The target was the small subunit of 3-isopropylmalate dehydratase from Staphylococcus aureus.

Target sequence: MAAIKPITTYKGKIVPLFNDNIDTDQIIPKVHLKRISKSGFGPFAFDEWRYLPDGSDNPDFNPNKPQYKGASILITGDNFGCGSSREHAAWALKDYGFHIIIAGSFSDIFYMNCTKNAMLPIVLEKSAREHLAQYVEIEVDYQIKLCHHQTRVSILKLMKLGRINL

Starting binder sequence: DDDDDDGDDEFLMTAFEIMIAEYRARRRRRGGDDDDDGDASVVLNPRQVKIVDKFFDKFFASVREDEENQ

Modelled complex:
């Protein structure tokens, strides 16, 4: 029997943040880049949007809202991770808890920084991202099929399910 | 060839884009959201399979680590 890698799936909660051109300064402010460690950047992710001036959570920032708490899938706009090529942005997002980022496009350097840090960047058109954003959770499947002298990879059966939180 | 890691990262980006494009094309042919058993996939050589497999091994290891902490 040829070796067949089993279907593997990831199911996670989503949070929408539909701003375009979210840059690396917005993801991880420059003031926090003096840290030596690659870990511990999570509290600094989206610092200026995430926190009110008194340091408390900004209730208008979607990731702070109760319905999005614990989200591991970020659904966002176009040109995500633009600006400087700082890998700290990927570190911050991963430490915050994100495993998957679904955007309309990414800067190339940020895309590669995601894959270097075991994060899955997915490019989808706006209508698909708006559709997915209606769900509480979505499932991402990938499959590697070994067929007679060829190997096939199928990553994106994204739309198989989810709960609608309306 | 001056950097194998940069080559793997560029390949991952290209492979993921092709897989997404094939998924979109198959979805359009069927007219909507659907569960599909078809061949919407990319044919990879052994080196390319290794690169993709290595990425997903790390991805799911990261996921399992987070689940153990919950």
């Amino acid at each position: 029997m040829a070796a067949i890698k089993p279907i593997t799936t990831y199911k996670g909660k989503i949070v929408p943040l539909f701003n375009d051109n979210i840059d690396t300064d917005q993801i991880i402010p420059k003031v926090h880049l003096k840290r030596i460690s690659k870990s511990g950047f999570g509290p600094f992710a989206f610092d200026e949007w995430r926190y009110l001036p008194d340091g408390s959570d900004n209730p208008d920032f979607n990731p702070n809202k109760p319905q999005y708490k614990g989200a591991s899938i970020l659904i966002t706009g176009d040109n995500f991770g633009c600006g400087s090529s700082r890998e700290h942005a990927a570190w911050a997002l991963k430490d915050y808890g994100f495993h998957i980022i679904i955007a309309g496009s990414f800067s190339d350097i940020f895309y590669m920084n995601c894959t270097k840090n075991a994060m899955l960047p997915i490019v989808l058109e706006k209508s698909a991202r708006e559709h997915l954003a209606q769900y509480v959770e979505i499932e991402v499947d990938y499959q590697i099929k070994l067929c007679h002298h060829q190997t096939r990879v199928s990553i994106l059966k994204l739309m198989k399910l989810g709960r609608i939180n309306l | 060839d001056d950097d194998d890691d940069d080559g793997d990262d560029e390949f991952l980006m290209t492979a993921f884009e092709i897989m997404i494009a094939e998924y979109r094309a198959r979805r359009r042919r069927r007219g909507g959201d659907d569960d599909d058993d078809g061949d919407a996939s990319v044919v990879l050589n052994p080196r390319q399979v290794k690169i993709v497999d290595k990425f997903f091994d790390k991805f799911f290891a990261s996921v399992r680590e987070d689940e153990e902490n919950q």

All structures and binding outcomes were predicted from models of the target–binder complex, not measured.

## Variant 1

The starting binder, the first incumbent, received I20->L and F59->M. I20, in its first helix, had touched target V123; F59, in its second, had rested against target Y10, H99, I100 and L120. Predicted binding was reduced, and no reliable pose emerged. Flexible methionine may have filled this partly aromatic pocket less well than a ring.

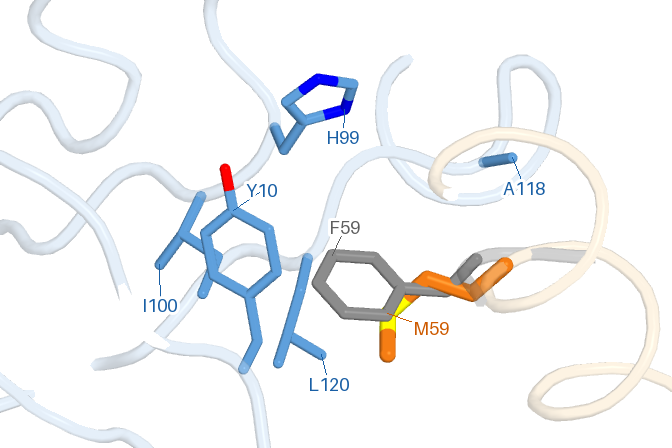
F59->M beside target Y10, H99, I100 and L120, with the old side chain gray, the new one orange and target residues blue. Throughout, dashed lines are the polar contacts of just the one model drawn; the text goes by what most predictions agree on, which may be fewer bonds.

## Variant 2

I20->T was paired with L44->H. I20 had contacted target V123, while strand residue L44 had made a backbone hydrogen bond with target T151 and packed against V153. The variant was expected to be a weaker binder. Its placement was uncertain, but both changes put polar groups at nonpolar contacts, a plausible cost.

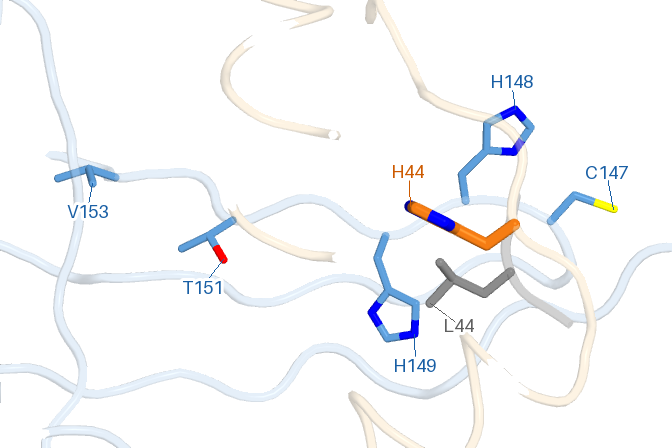
L44->H near target H149, T151 and V153.

## Variant 3

The changes were F16->Y, L44->G and F60->L. In the first helix, F16 had touched target Y111 and L120; L44 had paired with the target strand, and second-helix F60 had covered target T8, T9 and Y10. Predicted binding was weaker, without a dependable pose. Lost packing at 44 and 60, or a poorly accommodated hydroxyl at 16, could have been responsible.

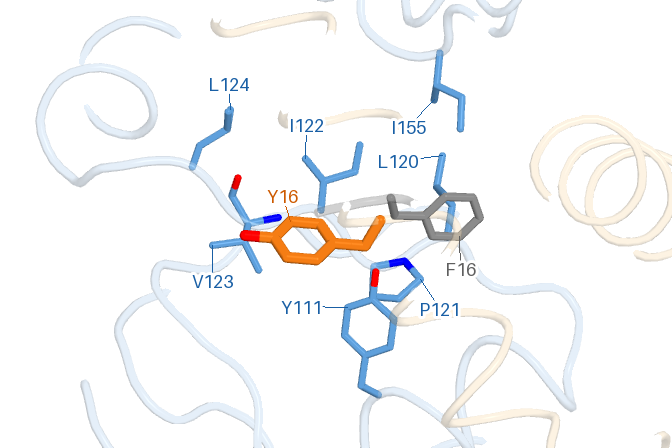
F16->Y near target Y111 and L120, with the variant superposed on the earlier pose.

## Variant 4

This variant combined D33->G, L44->K and F59->V. Loop residue D33 had lacked steady contacts, L44 had lain against target V153, and F59 had occupied the target's Y10/L120 pocket. The combination was predicted to weaken binding and could not be placed confidently. Lysine added charge at a nonpolar contact, and valine was probably too short to replace the ring.

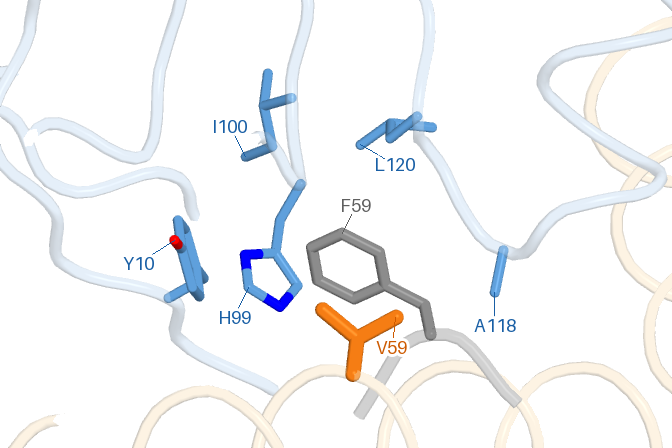
F59->V beside target Y10, H99, I100 and L120.

## Variant 5

E10->D and Y23->W altered the first helix, where E10 had grazed target M112 and Y23 had made no steady contact. Predicted binding was essentially unchanged, so neither was kept. D10 still grazed M112, W23 packed against target L124, A128 and L158, and binder I20 reached L124. The added contacts did not explain the neutral result.

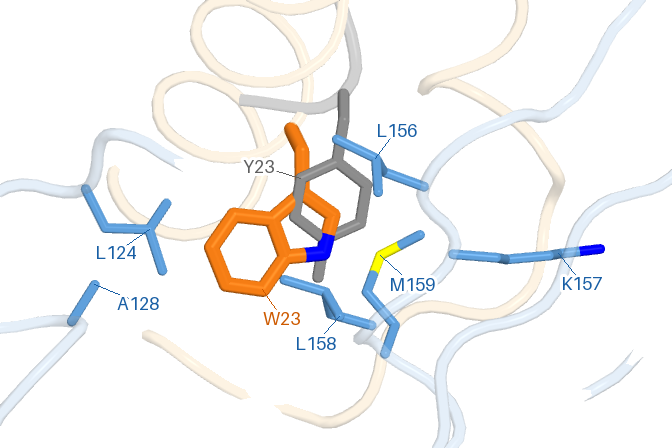
Y23->W near target L124, A128 and L158.

## Variant 6

D33->N changed a loop residue without steady contacts, and K58->L a second-helix residue that had brushed target A118. Predicted binding was reduced, with no trustworthy pose. The sparse original contacts offered no explanation.

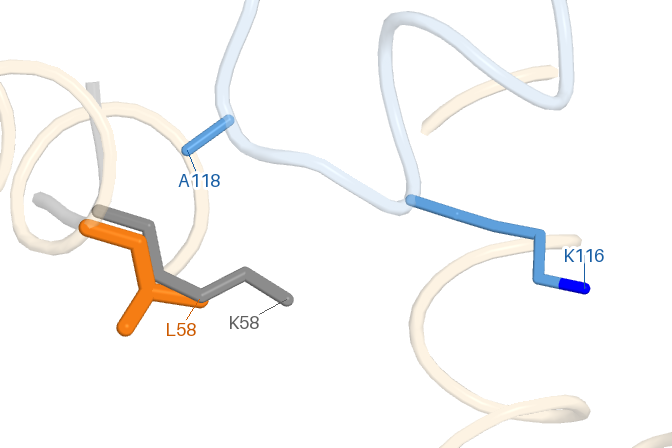
K58->L near target K116 and A118.

## Variant 7

F59->M was combined with D66->I in the second helix. Both original residues had touched target H99, D66 through a hydrogen bond. A weaker binder was expected, and its pose was unresolved. Isoleucine's side chain could not form that bond, and losing the ring at 59 may also have mattered.

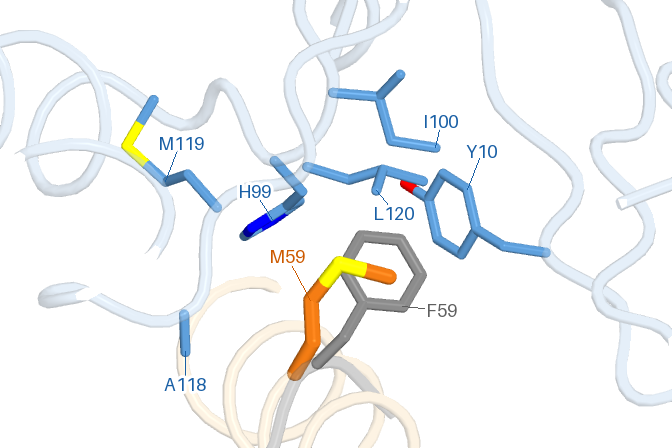
F59->M among target Y10, H99, I100 and L120.

## Variant 8

I20->L accompanied F55->L. I20 had met target V123, and second-helix F55 had spanned target T115, A118, M119 and L120. Predicted binding was weaker, and the model settled on no clear arrangement. Both changes preserved hydrophobicity, suggesting that size or shape mattered at one or both sites.

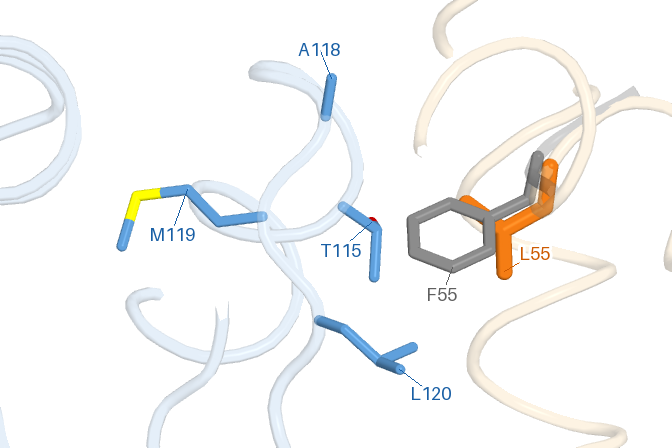
F55->L beside target T115, A118, M119 and L120.

## Variant 9

The changes were Y23->R, at a position without steady contacts, and F56->I, where the second-helix ring had touched target L120, Y142 and I155. Together they were predicted to weaken binding. No reliable pose was available, but a smaller, branched side chain at 56 may have left that hydrophobic site underfilled.

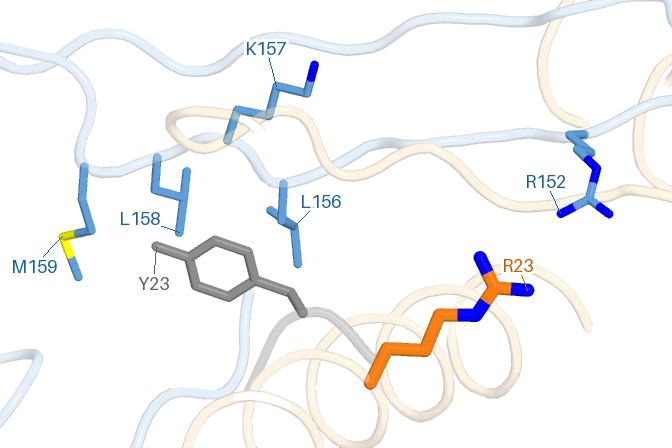
Y23->R near target L156, K157 and L158, with the variant superposed on the earlier pose.

## Variant 10

I20->M altered the contact with target V123, while K54->R changed a second-helix residue with no steady partner. Predicted binding was reduced and the placement uncertain. Both changes were conservative, and the contacts did not reveal which mattered.

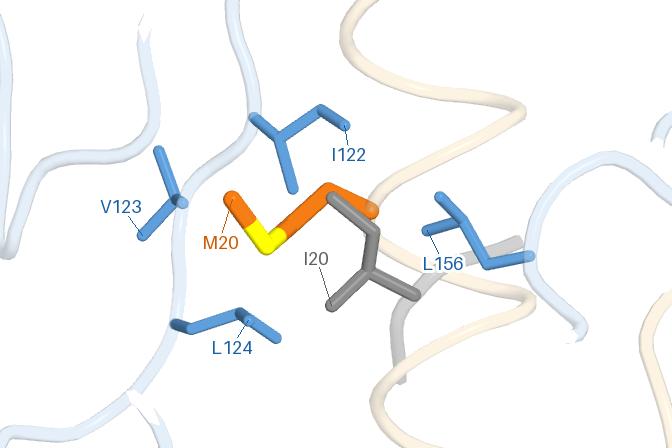
I20->M near target I122, V123, L124 and L156, with the variant superposed on the earlier pose.

## Variant 11

M13->R, F59->M and V63->M were introduced together. First-helix M13 had packed against target D108, Y111 and M112, while F59 and its helical neighbor V63 had shared target Y10 and H99. The variant was expected to bind more weakly and lacked a credible pose. Every variant replacing F59 had fared poorly, suggesting a need for its ring, although none changed it alone.

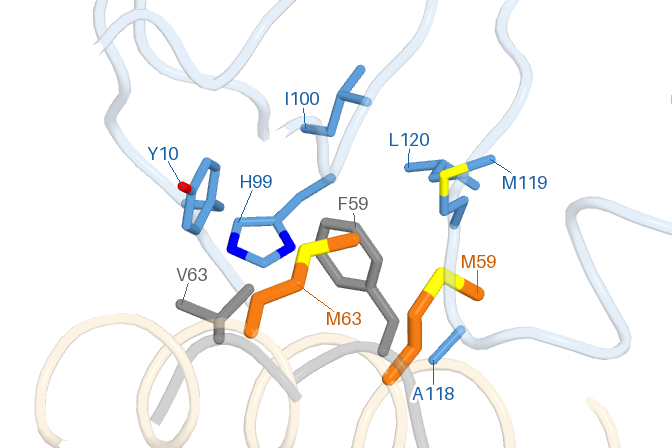
F59->M and V63->M near target Y10, H99, I100 and L120.

## Variant 12

Y23->I was paired with F55->E. Y23 had lacked a steady partner, whereas F55 had covered target T115, A118, M119 and L120. Predicted binding was much weaker, with no dependable placement. Glutamate probably suited this largely nonpolar patch even less than leucine, since burying charge is costly.

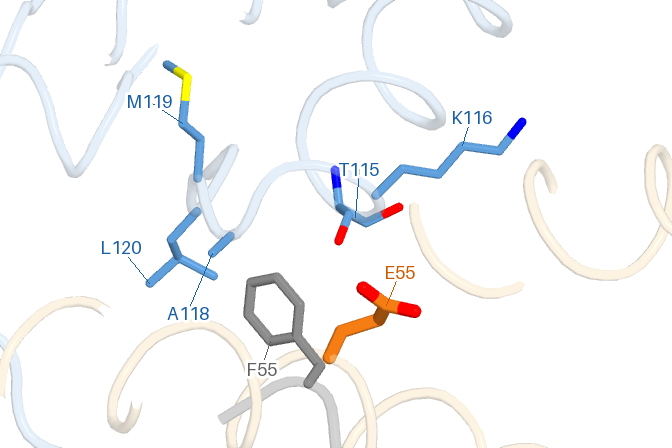
F55->E beside target T115, A118, M119 and L120.

## Variant 13

The changes were V42->M and S62->D. Strand residue V42 had made a backbone hydrogen bond with target V153, and second-helix S62 had hydrogen-bonded to target K94. Predicted binding stayed about level, and the incumbent remained. The pose shifted: D62 formed a salt bridge with K94, while M42 lost the backbone bond and only brushed target T151. Gain and loss may have canceled.

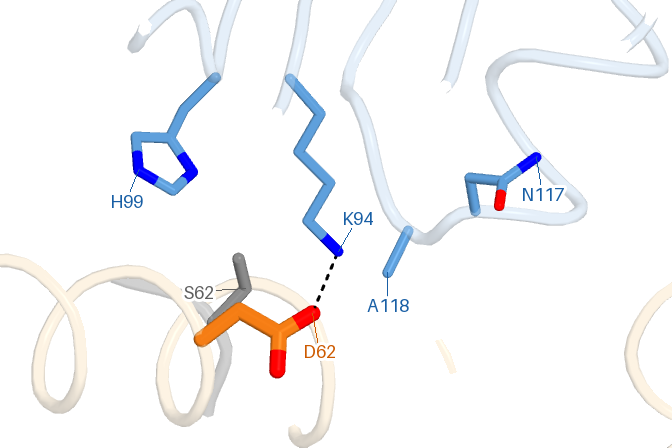
S62->D near target K94 and H99.

## Variant 14

D33->N in the loop was combined with G38->I in the first strand; neither original residue had made steady contact. Predicted binding was improved, and this variant became the incumbent.

I38 packed against target L124 and L158 and made a backbone hydrogen bond with K157. Binder A40 paired with the backbone of target I155, D36 bonded through backbone to target K160, and D37 touched target K157. Isoleucine favors strands and may have stabilized the extended pairing. N33 still had no steady partner, making I38 the likelier contributor, though it was not tested alone.

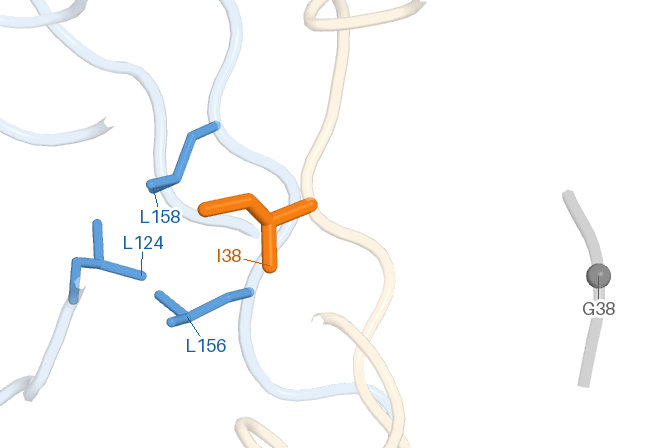
G38->I near target L124, L156 and L158, with the old binder superposed on the new pose.

## Variant 15

This variant carried R24->G, V52->Q and K58->P. First-helix R24 had skimmed target V123, L124 and E125; in the second helix, V52 had packed against target Y142 and K58 had brushed A118. Predicted binding was sharply reduced, and no confident pose remained. Glycine and proline may have destabilized the helices, while glutamine made a nonpolar contact polar.

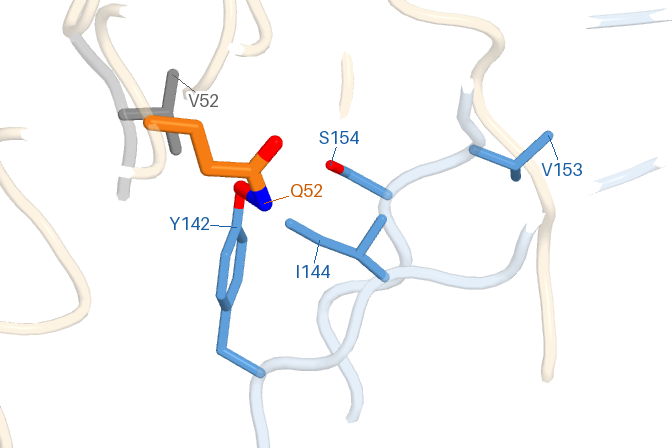
V52->Q near target Y142, I144 and V153.

## Variant 16

D9->L and R27->F changed the first helix, and D34->A the loop. D9 had touched target M112 and K116, R27 had formed a salt bridge with target E125, and D34 had lacked steady contacts. The variant was expected to be a stronger binder, and all its changes were carried forward.

F27 lay against target S127, A128 and H131, A34 made a backbone hydrogen bond to H131, and L9 touched M112 but not K116. Binder R28 took over the E125 salt bridge, while I20 reached target I122 and Y23 reached target L124. Contacts from binder M13, F16 and D36 to target D108, I155 and K160, respectively, were lost. Covering the target helix while retaining the charge pair may have outweighed those losses.

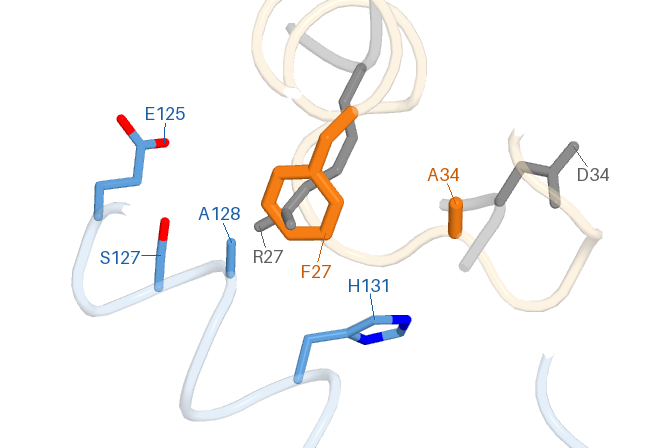
R27->F and D34->A near target E125, S127, A128 and H131, with the old binder superposed on the new pose.

## Variant 17

V42->A was paired with F60->M. V42 had lightly touched target R152 and V153, and F60 had packed against target T8, T9, Y10 and Y142. Predicted binding was far weaker.

In a shifted pose, M60 retained only T8 and A42 had no steady contact. Binder I20, Y23 and F27 lost target I122, L124 and S127, respectively, although M13, D37 and I38 found other contacts. Losing the broad ring at 60 may have loosened an anchor, and alanine may have weakened the strand.

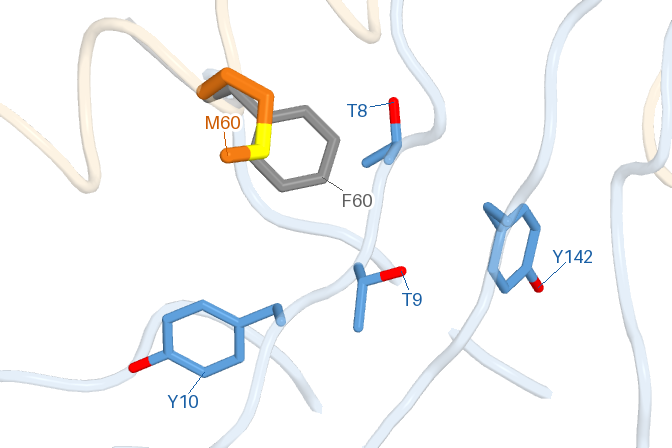
F60->M beside target T8, T9, Y10 and Y142.

## Variant 18

I20->M was combined with D39->E. I20 had by then rested against target I122 and L156, while strand residue D39 had grazed L156. The pair was predicted to strengthen binding and gave the new incumbent.

M20 kept those contacts and added target L124. E39 packed against and hydrogen-bonded to target S154, which also bonded to binder S41. Longer side chains plausibly reached farther across the interface. Since I20->M had also appeared in variant 10, where predicted binding fell, any benefit may have depended on the surrounding changes.

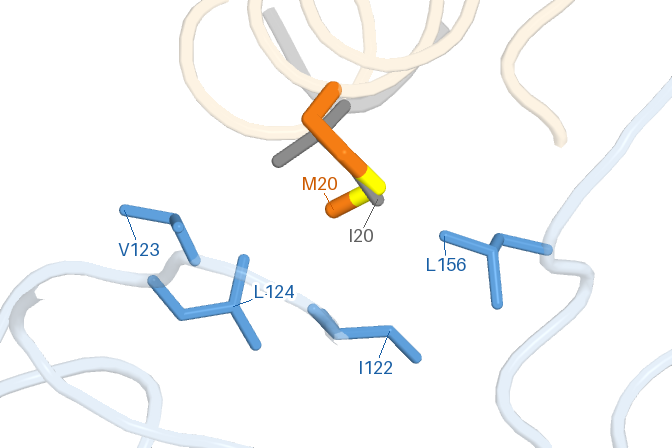
I20->M among target I122, V123, L124 and L156.

## Variant 19

The changes were R24->D in the first helix and D37->G in the loop. R24 had hydrogen-bonded to the backbone of target V123 and touched L124; D37 had packed against target K157 and M159. Predicted binding was stronger, and both were kept.

D24 packed against target L124 and E125 and hydrogen-bonded to the E125 backbone, despite their like charges. G37 only grazed target L158. Binder M20 gained target V123, and D35 exchanged its bond to target K160 for one to H131, while S41 lost its bond to target S154. A more flexible loop may have settled better, but the contacts did not clearly explain the gain.

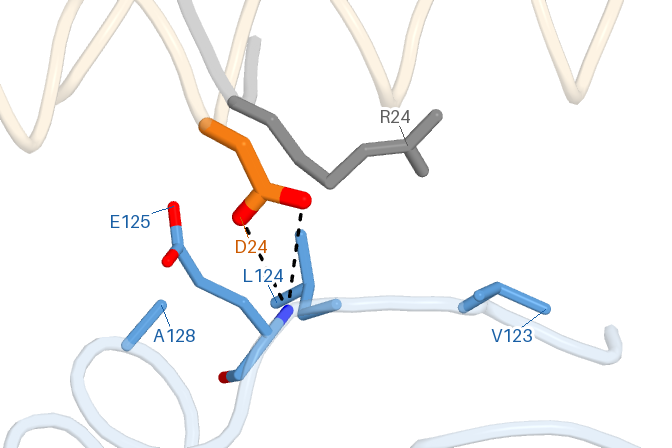
R24->D near target V123, L124, E125 and A128.

## Final design and target preferences

Variant 19 was the best overall, with a confidently modeled interface and far stronger predicted binding than the start. It carried D9->L, I20->M, R24->D, R27->F, D33->N, D34->A, D37->G, G38->I and D39->E.

Final binder sequence: DDDDDDGDLEFLMTAFEIMMAEYDARFRRRGGNADDGIEASVVLNPRQVKIVDKFFDKFFASVREDEENQ

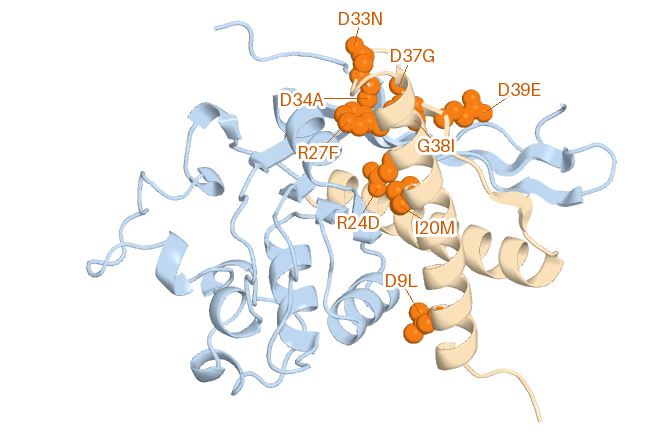
The final complex, with the target pale blue, the binder pale orange and side chains differing from the start as orange spheres.

The predictions favored an aromatic core: binder F16 against target Y111 and L120, and F55, F56, F59 and F60 across the surface formed by target Y10, H99, T115, L120 and Y142. They also favored backbone pairing of binder V42 and L44 with target V153 and T151, with a nonpolar side chain at 44. Hydrophobic M20 and F27 extended coverage from target I122 to H131. Strand-forming I38 accompanied an earlier gain, although its contacts were not prominent in the final model.

At the edges, the predictions favored polar partners: binder R28 for target E125, D35 for H131 and Y135, E39 for K145 and S154, D53 for K5, S62 for K94, and D66 for H99. They disfavored smaller or charged replacements for the core rings, polar residues at nonpolar contacts, and glycine or proline within the helices. Because changes were always combined, these preferences for individual positions remained inferences.